# Mutating a nanobody against RutD

The target was the putative aminoacrylate hydrolase RutD.

Target sequence: MPKVDVRDIEINYHEEGTGFPLVLIHGLSGDQAGWVLVMPEFSKHYRTIAPDVRGHGDSGKPDMPYSIQQFSADLFALFQKLEIRQAHLLGFSMGAAIAQQFVLDHPERVKSLILVSTFSHTDIHLHKAFIRLRKSLDRGGYSTFFDEMVKLAFNPDFVTANTHFMEEVKAMGIKINSPTAIAHATEACMKFNVKNRISQISVPTLIISGREDTFTPLAISEQIHQSIHSSQWKILEGVGHNIYIAKARRPCTGRPGIPGTSIGVCPLSTSI

Starting nanobody, numbered sequentially along the chain: EVQLVESGGGLVQAGGSLRLSCVASGINPSIFFRAWYRQPPGNERDWVATIVGVITNAADSVKGRFTVSRDNAKNTLYLQMNSLEPEDTATYYCWDFRRRIWGQGTLVTVSS

Co-folded model of the target and the binder:
Amino acid sequence: MPKVDVRDIEINYHEEGTGFPLVLIHGLSGDQAGWVLVMPEFSKHYRTIAPDVRGHGDSGKPDMPYSIQQFSADLFALFQKLEIRQAHLLGFSMGAAIAQQFVLDHPERVKSLILVSTFSHTDIHLHKAFIRLRKSLDRGGYSTFFDEMVKLAFNPDFVTANTHFMEEVKAMGIKINSPTAIAHATEACMKFNVKNRISQISVPTLIISGREDTFTPLAISEQIHQSIHSSQWKILEGVGHNIYIAKARRPCTGRPGIPGTSIGVCPLSTSI
Amino acid sequence: EVQLVESGGGLVQAGGSLRLSCVASGINPSIFFRAWYRQPPGNERDWVATIVGVITNAADSVKGRFTVSRDNAKNTLYLQMNSLEPEDTATYYCWDFRRRIWGQGTLVTVSS
Repeated sequence: MPKVDVRDIEINYHEEGTGFPLVLIHGLSGDQAGWVLVMPEFSKHYRTIAPDVRGHGDSGKPDMPYSIQQFSADLFALFQKLEIRQAHLLGFSMGAAIAQQFVLDHPERVKSLILVSTFSHTDIHLHKAFIRLRKSLDRGGYSTFFDEMVKLAFNPDFVTANTHFMEEVKAMGIKINSPTAIAHATEACMKFNVKNRISQISVPTLIISGREDTFTPLAISEQIHQSIHSSQWKILEGVGHNIYIAKARRPCTGRPGIPGTSIGVCPLSTSI
Repeated sequence: EVQLVESGGGLVQAGGSLRLSCVASGINPSIFFRAWYRQPPGNERDWVATIVGVITNAADSVKGRFTVSRDNAKNTLYLQMNSLEPEDTATYYCWDFRRRIWGQGTLVTVSS
């Protein structure tokens, strides 16, 4: 996997395909592997780039406070190193928070924006969820964090029907995640707030939510949709926070980053 | 340490079926991130199908004809290929995304 130096760390990324750039930004405790189910379809049409966020995957994990602003600055440095003048951005959860920050800071660098299962600030509900996650790291490291994240991010029926899959995901996460780095990333999510700036986003925007999402519920996505006047909002029935893993079995339709059309939502392993 | 070994290739007439297998050996890890790719003679390697745990996706050119599945107890990934066409002639490779390893491939030849 190629790596580049961005400021003070090395960023690992996966790149596939040619054409106009599409950047895929994973969520908290995830990495680029969360995109493997959709990467082949996106790469038919786009130069698709999936970085590991600071503190995640095979990227540098310095023991220091993180922020969504810092993750956005890392992404900007990646754009410069990879000679990306402009891209479509697709972010999942924390990754969509990074994308919101990025487009607010560098609107000329973003052709279109896809925000999946996300938030523009941490309200009281979301703050309580992040506090549970943060405290779980102190109690039992990544193992306990994973168990709490599953309660927030996965449909209980899916978990029960797929215990071996969940055990495999957990074991992988224990191996690759640093509890210290994930604690810093969790705290970065807790501090994130662009509520008063989000209306400045004028690029074509698509917001995707699972109706059964209890981590970032529809009310949060509704506020984002109402604030971004040029946005479209698609609600997927029968799915929770991890839209790409749930029971969605529909074929991919449409092209990513083209708001106003049906988008292809393929089942995939999400970040966690 | 982990090796991927494909099998089940061969010569088949158009309209026929084959089932390919990819067995993981060496260290005994469960199959999790696996894909089938194929390389037609003189061409680039193309994606065929991917499995992540129990979730699958396939290229449009093979949807409805090819099915990917896994058997964790046997550490085996399968590709069931039905309604084969001459254009399906290729060397078929197994890929582990996380470990970044390829198998050696198994040749499938579809005759008219």

All structures and binding outcomes here were predicted, not measured.

## Arg98→Tyr

Per the model, Arg98→Tyr in the binder's CDR3 probably impaired recognition of RutD. The arginine had formed a salt bridge with target Asp31, whereas tyrosine lay against target Ala33, Met172 and Ile176. Binder Arg100 found a salt bridge to target Asp52, but binder Asn57 lost its hydrogen bond to the backbone of target Leu37. Apparently the new contacts did not repay the losses, and the starting design remained the incumbent.

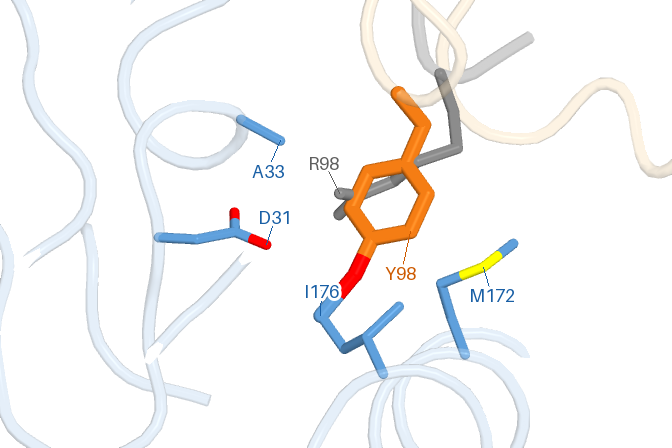
Arg98→Tyr, with the old side chain gray, the new one orange, and target Asp31, Ala33, Met172 and Ile176 blue. The close-ups each come from a single predicted structure, whose polar contacts are dashed; the description keeps to bonds found in a majority of the models.

## Ile31→Pro, Val52→Ser and Arg98→Leu

Next came Ile31→Pro, Val52→Ser and Arg98→Leu; relative to the incumbent, predicted binding deteriorated. CDR1 position 31 had no stable target contact either way. In CDR2, Ser52 traded valine's packing on target Leu37 for contact with Pro40 and a hydrogen bond to the Val36 backbone. Leu98 touched target Met172 but could not pair with Asp31. The binder shifted, and its Ile55 and Asn57 also released target Leu37. Either the lost charge or the loosened hold on Leu37 could have mattered, and nothing was kept.

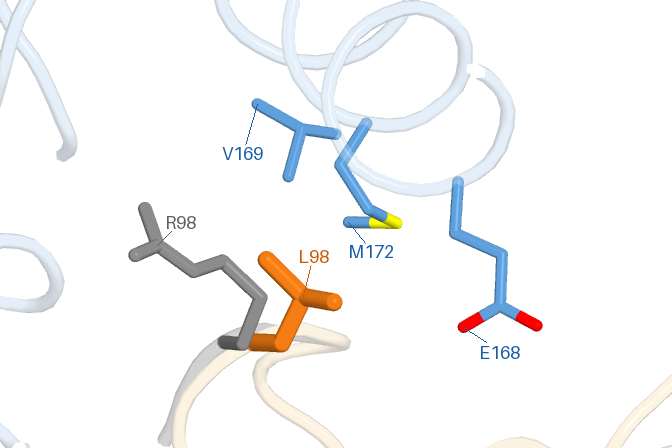
Arg98→Leu near target Glu168, Val169 and Met172, with the old binder superimposed on the new pose.

## Val54→Ile

Given Val54→Ile in CDR2, the variant was expected to bind better than the incumbent. Valine had only grazed target Asn162 and Phe165; isoleucine packed against both and reached Phe158. In this background, the extra carbon probably filled a gap beside the aromatic rings. The variant became the incumbent.

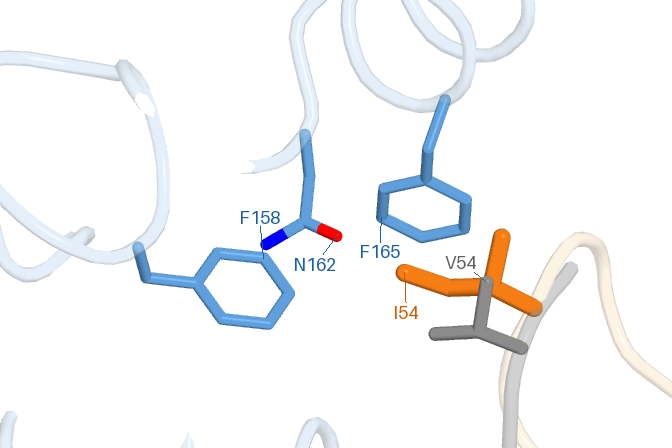
Val54→Ile beside target Phe158, Asn162 and Phe165.

## Phe32→Leu, Thr56→Asp and Arg98→Leu

With Phe32→Leu, Thr56→Asp and Arg98→Leu, predicted affinity fell sharply. In CDR1, Leu32 retained target Phe165, Glu168 and Val169 but lost Met172. Asp56 in CDR2 gained a salt bridge to target Arg249, while Leu98 again gave up the one to Asp31. The binder moved, taking its Ile54 off target Phe158 and Phe165. I suspect losing Arg98 contributed, although this variant could not separate the mutations. All were dropped.

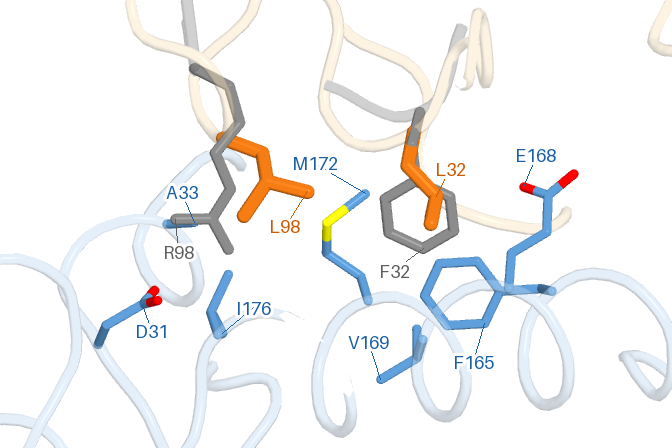
Phe32→Leu and Arg98→Leu among target residues including Asp31, Phe165, Glu168, Val169 and Met172.

## Val52→Phe

Val52→Phe in the binder produced looser modelled binding than the incumbent's. The ring kept valine's contact with target Leu37 and added Val36 and Phe165, but binder Ile54 lost target Phe158. The added bulk may have disturbed its neighbour's fit, so the broader contact brought no net benefit here. The incumbent stood.

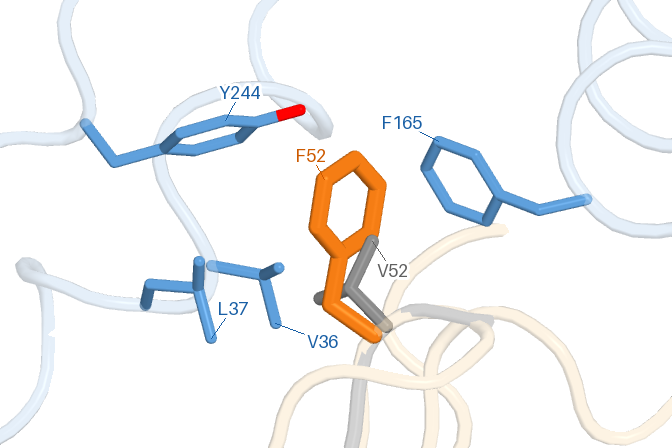
Val52→Phe with target Val36, Leu37, Phe165 and Tyr244.

## Val52→Phe, Thr56→Phe and Arg100→Lys

I'd call Val52→Phe, Thr56→Phe and Arg100→Lys together a winner for predicted binding. Phe52 made the same contacts as it had alone, and binder Ile54 again lost target Phe158. Phe56, like threonine, merely brushed target Leu37. In CDR3, Lys100 preserved arginine's packing on target Met1 and His14 and its hydrogen bonds to His14 and Gln32. Since Phe52 alone had hurt, the gain presumably needed one or both of its companions, but the contacts did not explain it. All three were carried forward.

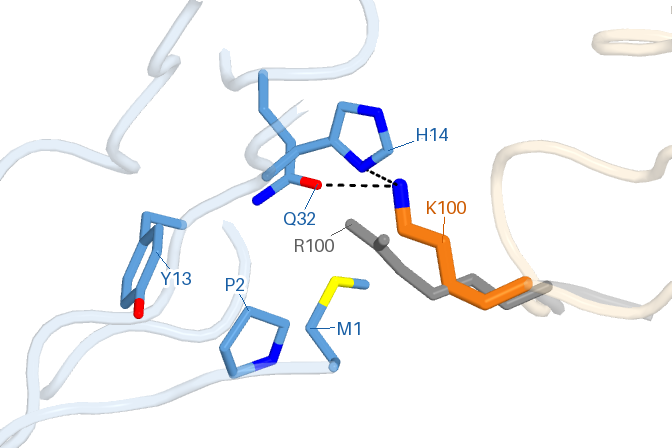
Arg100→Lys with target Met1, Pro2, Tyr13, His14 and Gln32.

## Ile54→Val, Phe97→Ala and Lys100→Gln

According to the model, Ile54→Val, Phe97→Ala and Lys100→Gln probably impaired recognition severely. Val54 kept target Phe165 but lost Asn162. Removing the CDR3 ring at 97 cost packing on target His14, Gln32 and Ala33, leaving Val36 and a backbone hydrogen bond to Gln32. Gln100 hydrogen-bonded to target His14 and the Tyr13 backbone. The binder shifted, and its Asn57 lost the bond to target Leu37. Trimming two loops at once may have unseated this particular design, but no single mutation could be blamed. None was retained.

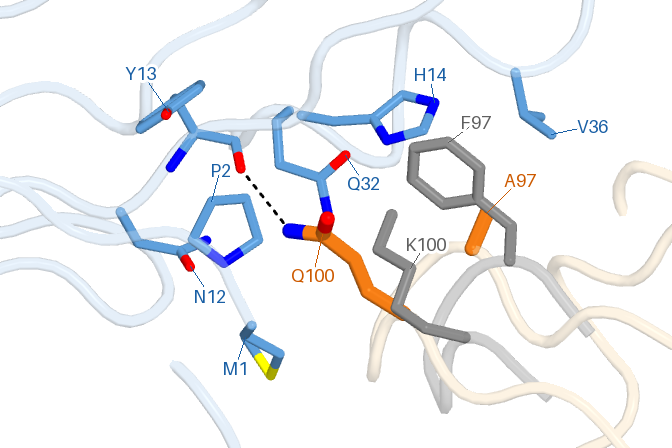
Lys100→Gln and Phe97→Ala among target residues including Met1, Tyr13, His14, Gln32 and Val36.

## Phe56→Leu, Phe97→Tyr and Arg98→Lys

For Phe56→Leu, Phe97→Tyr and Arg98→Lys, computed binding deteriorated greatly relative to the incumbent. The variant could not be placed reliably on RutD, so there were no new contacts to interpret. Lysine might have failed to reproduce arginine's geometry at target Asp31 despite keeping the charge, but that is conjecture. The incumbent stayed.

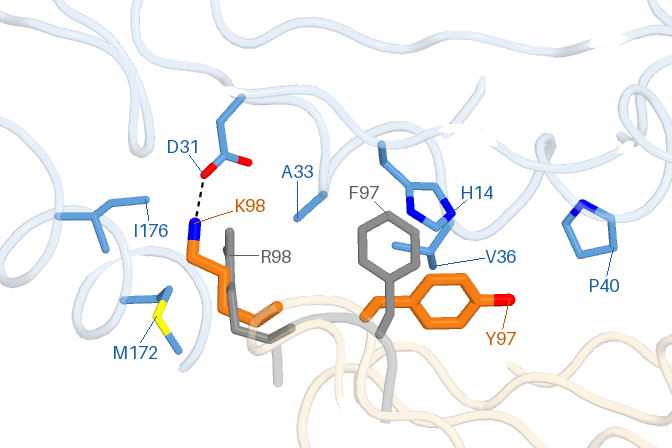
Phe97→Tyr and Arg98→Lys with target residues including His14, Asp31, Ala33 and Val36.

## Phe33→Tyr, Arg34→Met and Lys100→Gln

Given Phe33→Tyr, Arg34→Met and Lys100→Gln, the variant was expected to surpass the incumbent in binding. In CDR1, Tyr33 sat against target Ala33, Val36 and Met172 just as phenylalanine had, and position 34 made no persistent target contact before or after. Gln100 kept only target Met1, giving up lysine's hydrogen bonds. Removing two positive charges might have helped, but the contacts themselves offered no explanation. This became the incumbent.

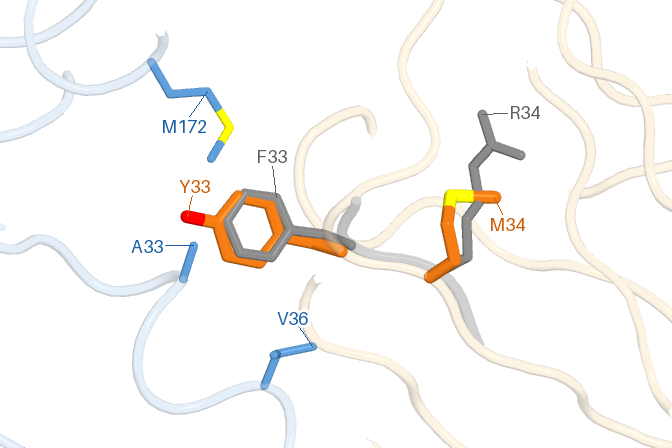
Phe33→Tyr and Arg34→Met with target Ala33, Val36 and Met172.

## Phe32→Gln, Tyr33→His and Phe56→Trp

With Phe32→Gln, Tyr33→His and Phe56→Trp, modelled affinity dropped steeply. Binder Phe32 had covered a target helix at Phe165, Glu168, Val169 and Met172, a surface that glutamine only skimmed. His33 kept target Ala33 and Val36 but lost Met172, and Trp56 remained marginal at target Leu37. My reading is that the more polar CDR1 was a poor match for a largely greasy patch, although the mutations were not tested separately. The variant was discarded.

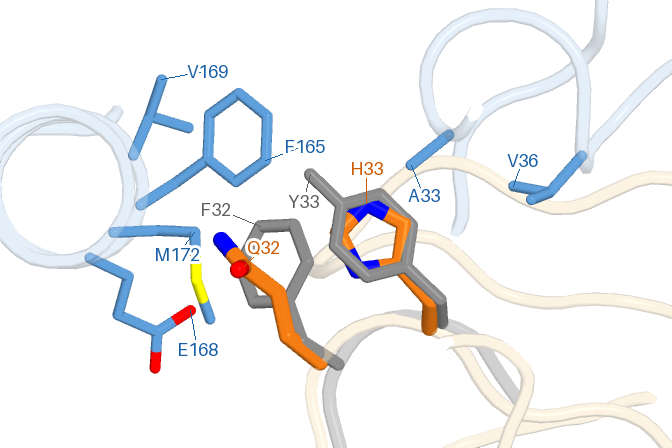
Phe32→Gln and Tyr33→His with target Ala33, Val36, Phe165, Glu168, Val169 and Met172.

## Phe32→Leu, Ile55→Phe and Phe97→Ala

Phe32→Leu, Ile55→Phe and Phe97→Ala produced tighter predicted binding than the incumbent's. In CDR2, Ile55 had touched target Leu37, Ile245 and Ala248; phenylalanine instead nestled among Leu37, Phe158, Phe165, Tyr244 and Leu268, a hydrophobic cluster well suited to a ring. Leu32 held target Glu168, Val169 and Met172 but not Phe165. Ala97 shed most of the old ring's packing, keeping target Val36 and making a backbone hydrogen bond to Gln32.

Elsewhere, binder Ile54 regained target Phe158 and framework Tyr37 reached target Glu16, while binder Tyr33 lost target Val36 and Met172. Phe55 is a tempting explanation, since the other two mutations had appeared in much poorer variants, but it was never isolated. All three were kept.

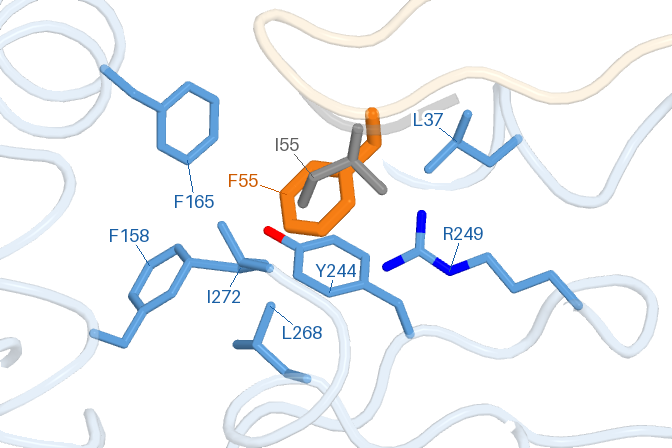
Ile55→Phe among target residues including Leu37, Phe158, Phe165, Tyr244 and Leu268.

## Ile54→Pro, Trp95→Asp and Arg99→Lys

I'd call Ile54→Pro, Trp95→Asp and Arg99→Lys a losing combination for predicted binding. Pro54 held target Phe165 but not Phe158 or Asn162. In CDR3, Asp95 lost tryptophan's packing on target His14, while position 99 still scarcely reached target Met1. The binder repositioned, separating its Phe55 from target Leu37 and its Ala97 from target Gln32. Reduced packing and proline's backbone constraint were both plausible causes. The incumbent held.

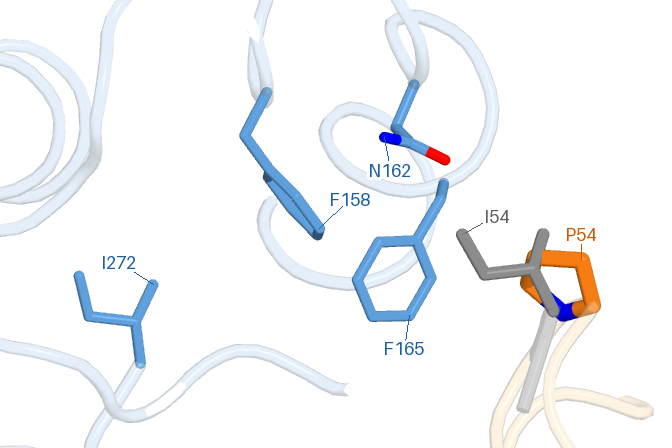
Ile54→Pro with target Phe158, Asn162, Phe165 and Ile272.

## Thr50→Val

Per the model, Thr50→Val in CDR2 probably left recognition about the same. Valine, similar in shape but lacking the hydroxyl, kept target Val36 and Leu37 and added Pro40. That suggested the hydroxyl was dispensable against this nonpolar surface. With no clear gain, Thr50 stayed.

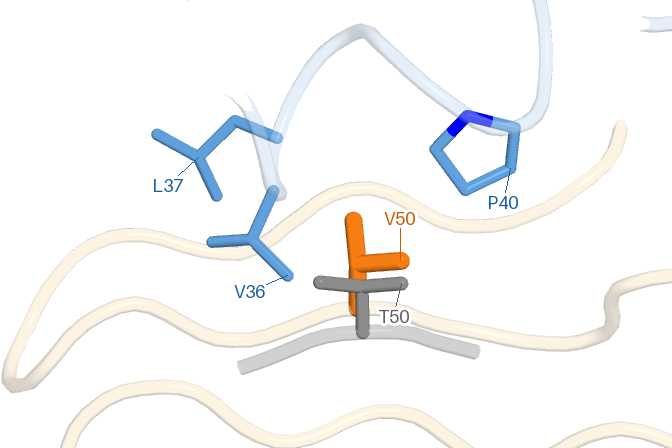
Thr50→Val beside target Val36, Leu37 and Pro40.

## Ile54→Val

For Ile54→Val alone, computed binding was essentially unchanged from the incumbent's. Valine lost target Phe158 and Asn162 and only grazed Phe165. Isoleucine's earlier advantage thus seemed to depend on context, perhaps because binder Phe55 now covered the same aromatic residues. Ile54 was retained.

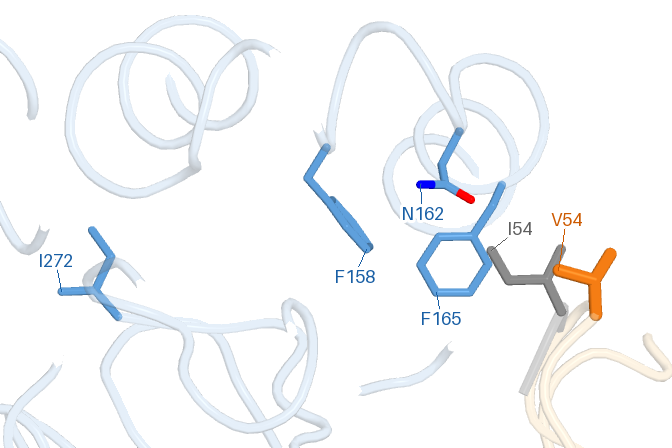
Ile54→Val with target Phe158, Asn162, Phe165 and Ile272.

## Phe52→Ala

Given Phe52→Ala, the variant was expected to roughly equal the incumbent in binding. Alanine kept target Leu37 but lost Phe165, Val169 and Tyr244, while binder Tyr33 recovered target Val36. For all its contacts, the ring apparently contributed little net benefit. The mutation was not adopted.

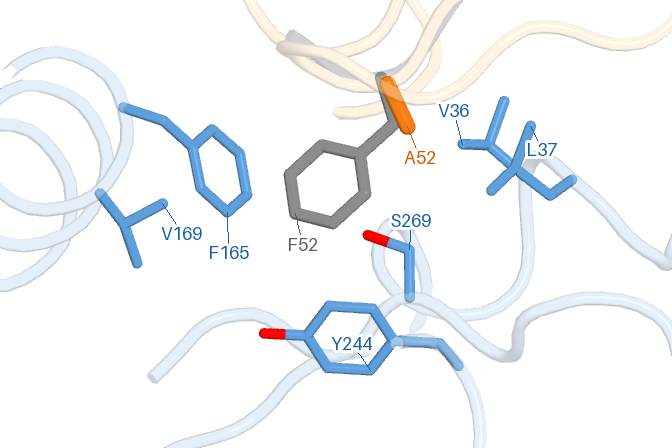
Phe52→Ala among target residues including Val36, Leu37, Phe165, Val169 and Tyr244.

## The final design and what RutD wants

The best design came from the Phe32→Leu, Ile55→Phe and Phe97→Ala variant, which also inherited Tyr33, Met34, Phe52, Ile54, Phe56 and Gln100. It was predicted to bind far better than the start, with a confidently modelled interface.

Final sequence: EVQLVESGGGLVQAGGSLRLSCVASGINPSILYMAWYRQPPGNERDWVATIFGIFFNAADSVKGRFTVSRDNAKNTLYLQMNSLEPEDTATYYCWDARRQIWGQGTLVTVSS

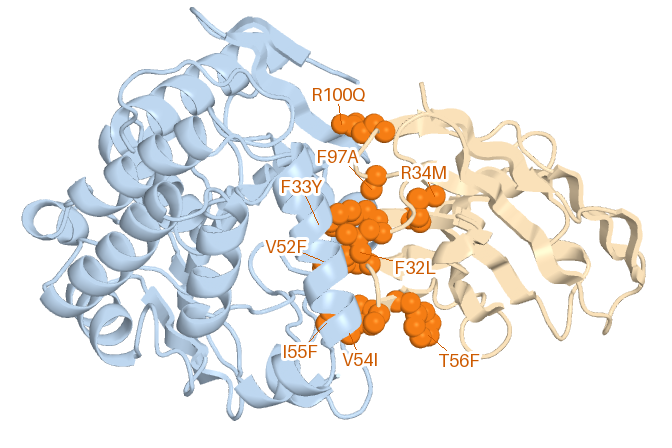
The final complex, with the target pale blue, the binder pale orange and side chains that differ from the start as orange spheres.

The predictions favored hydrophobic coverage of target Leu37, Phe158 and Phe165 by CDR2. The best design used a ring at binder position 55 and isoleucine at 54, and in that setting tolerated valine at 50 or 54, or alanine at 52. In CDR1, the favored designs put nonpolar leucine or phenylalanine at 32, against target Val169 and Met172, and phenylalanine or tyrosine at 33, over target Ala33.

In CDR3, they kept Arg98, finally paired with target Asp31 and Asp58, and Trp95 against target His14. Binder positions 97 and 100 accepted alanine and glutamine in some combinations. Polar contacts completed the final interface, including binder Asn57 to the target Leu37 backbone and framework Asp60 and Arg70 to target Lys247 and Glu168, respectively.

The predictions argued most consistently against replacing Arg98, although only tyrosine was tried alone. More tentatively, they disfavored glutamine at 32 with histidine at 33, proline at 54 with aspartate at 95, and combinations that moved the binder from its pose.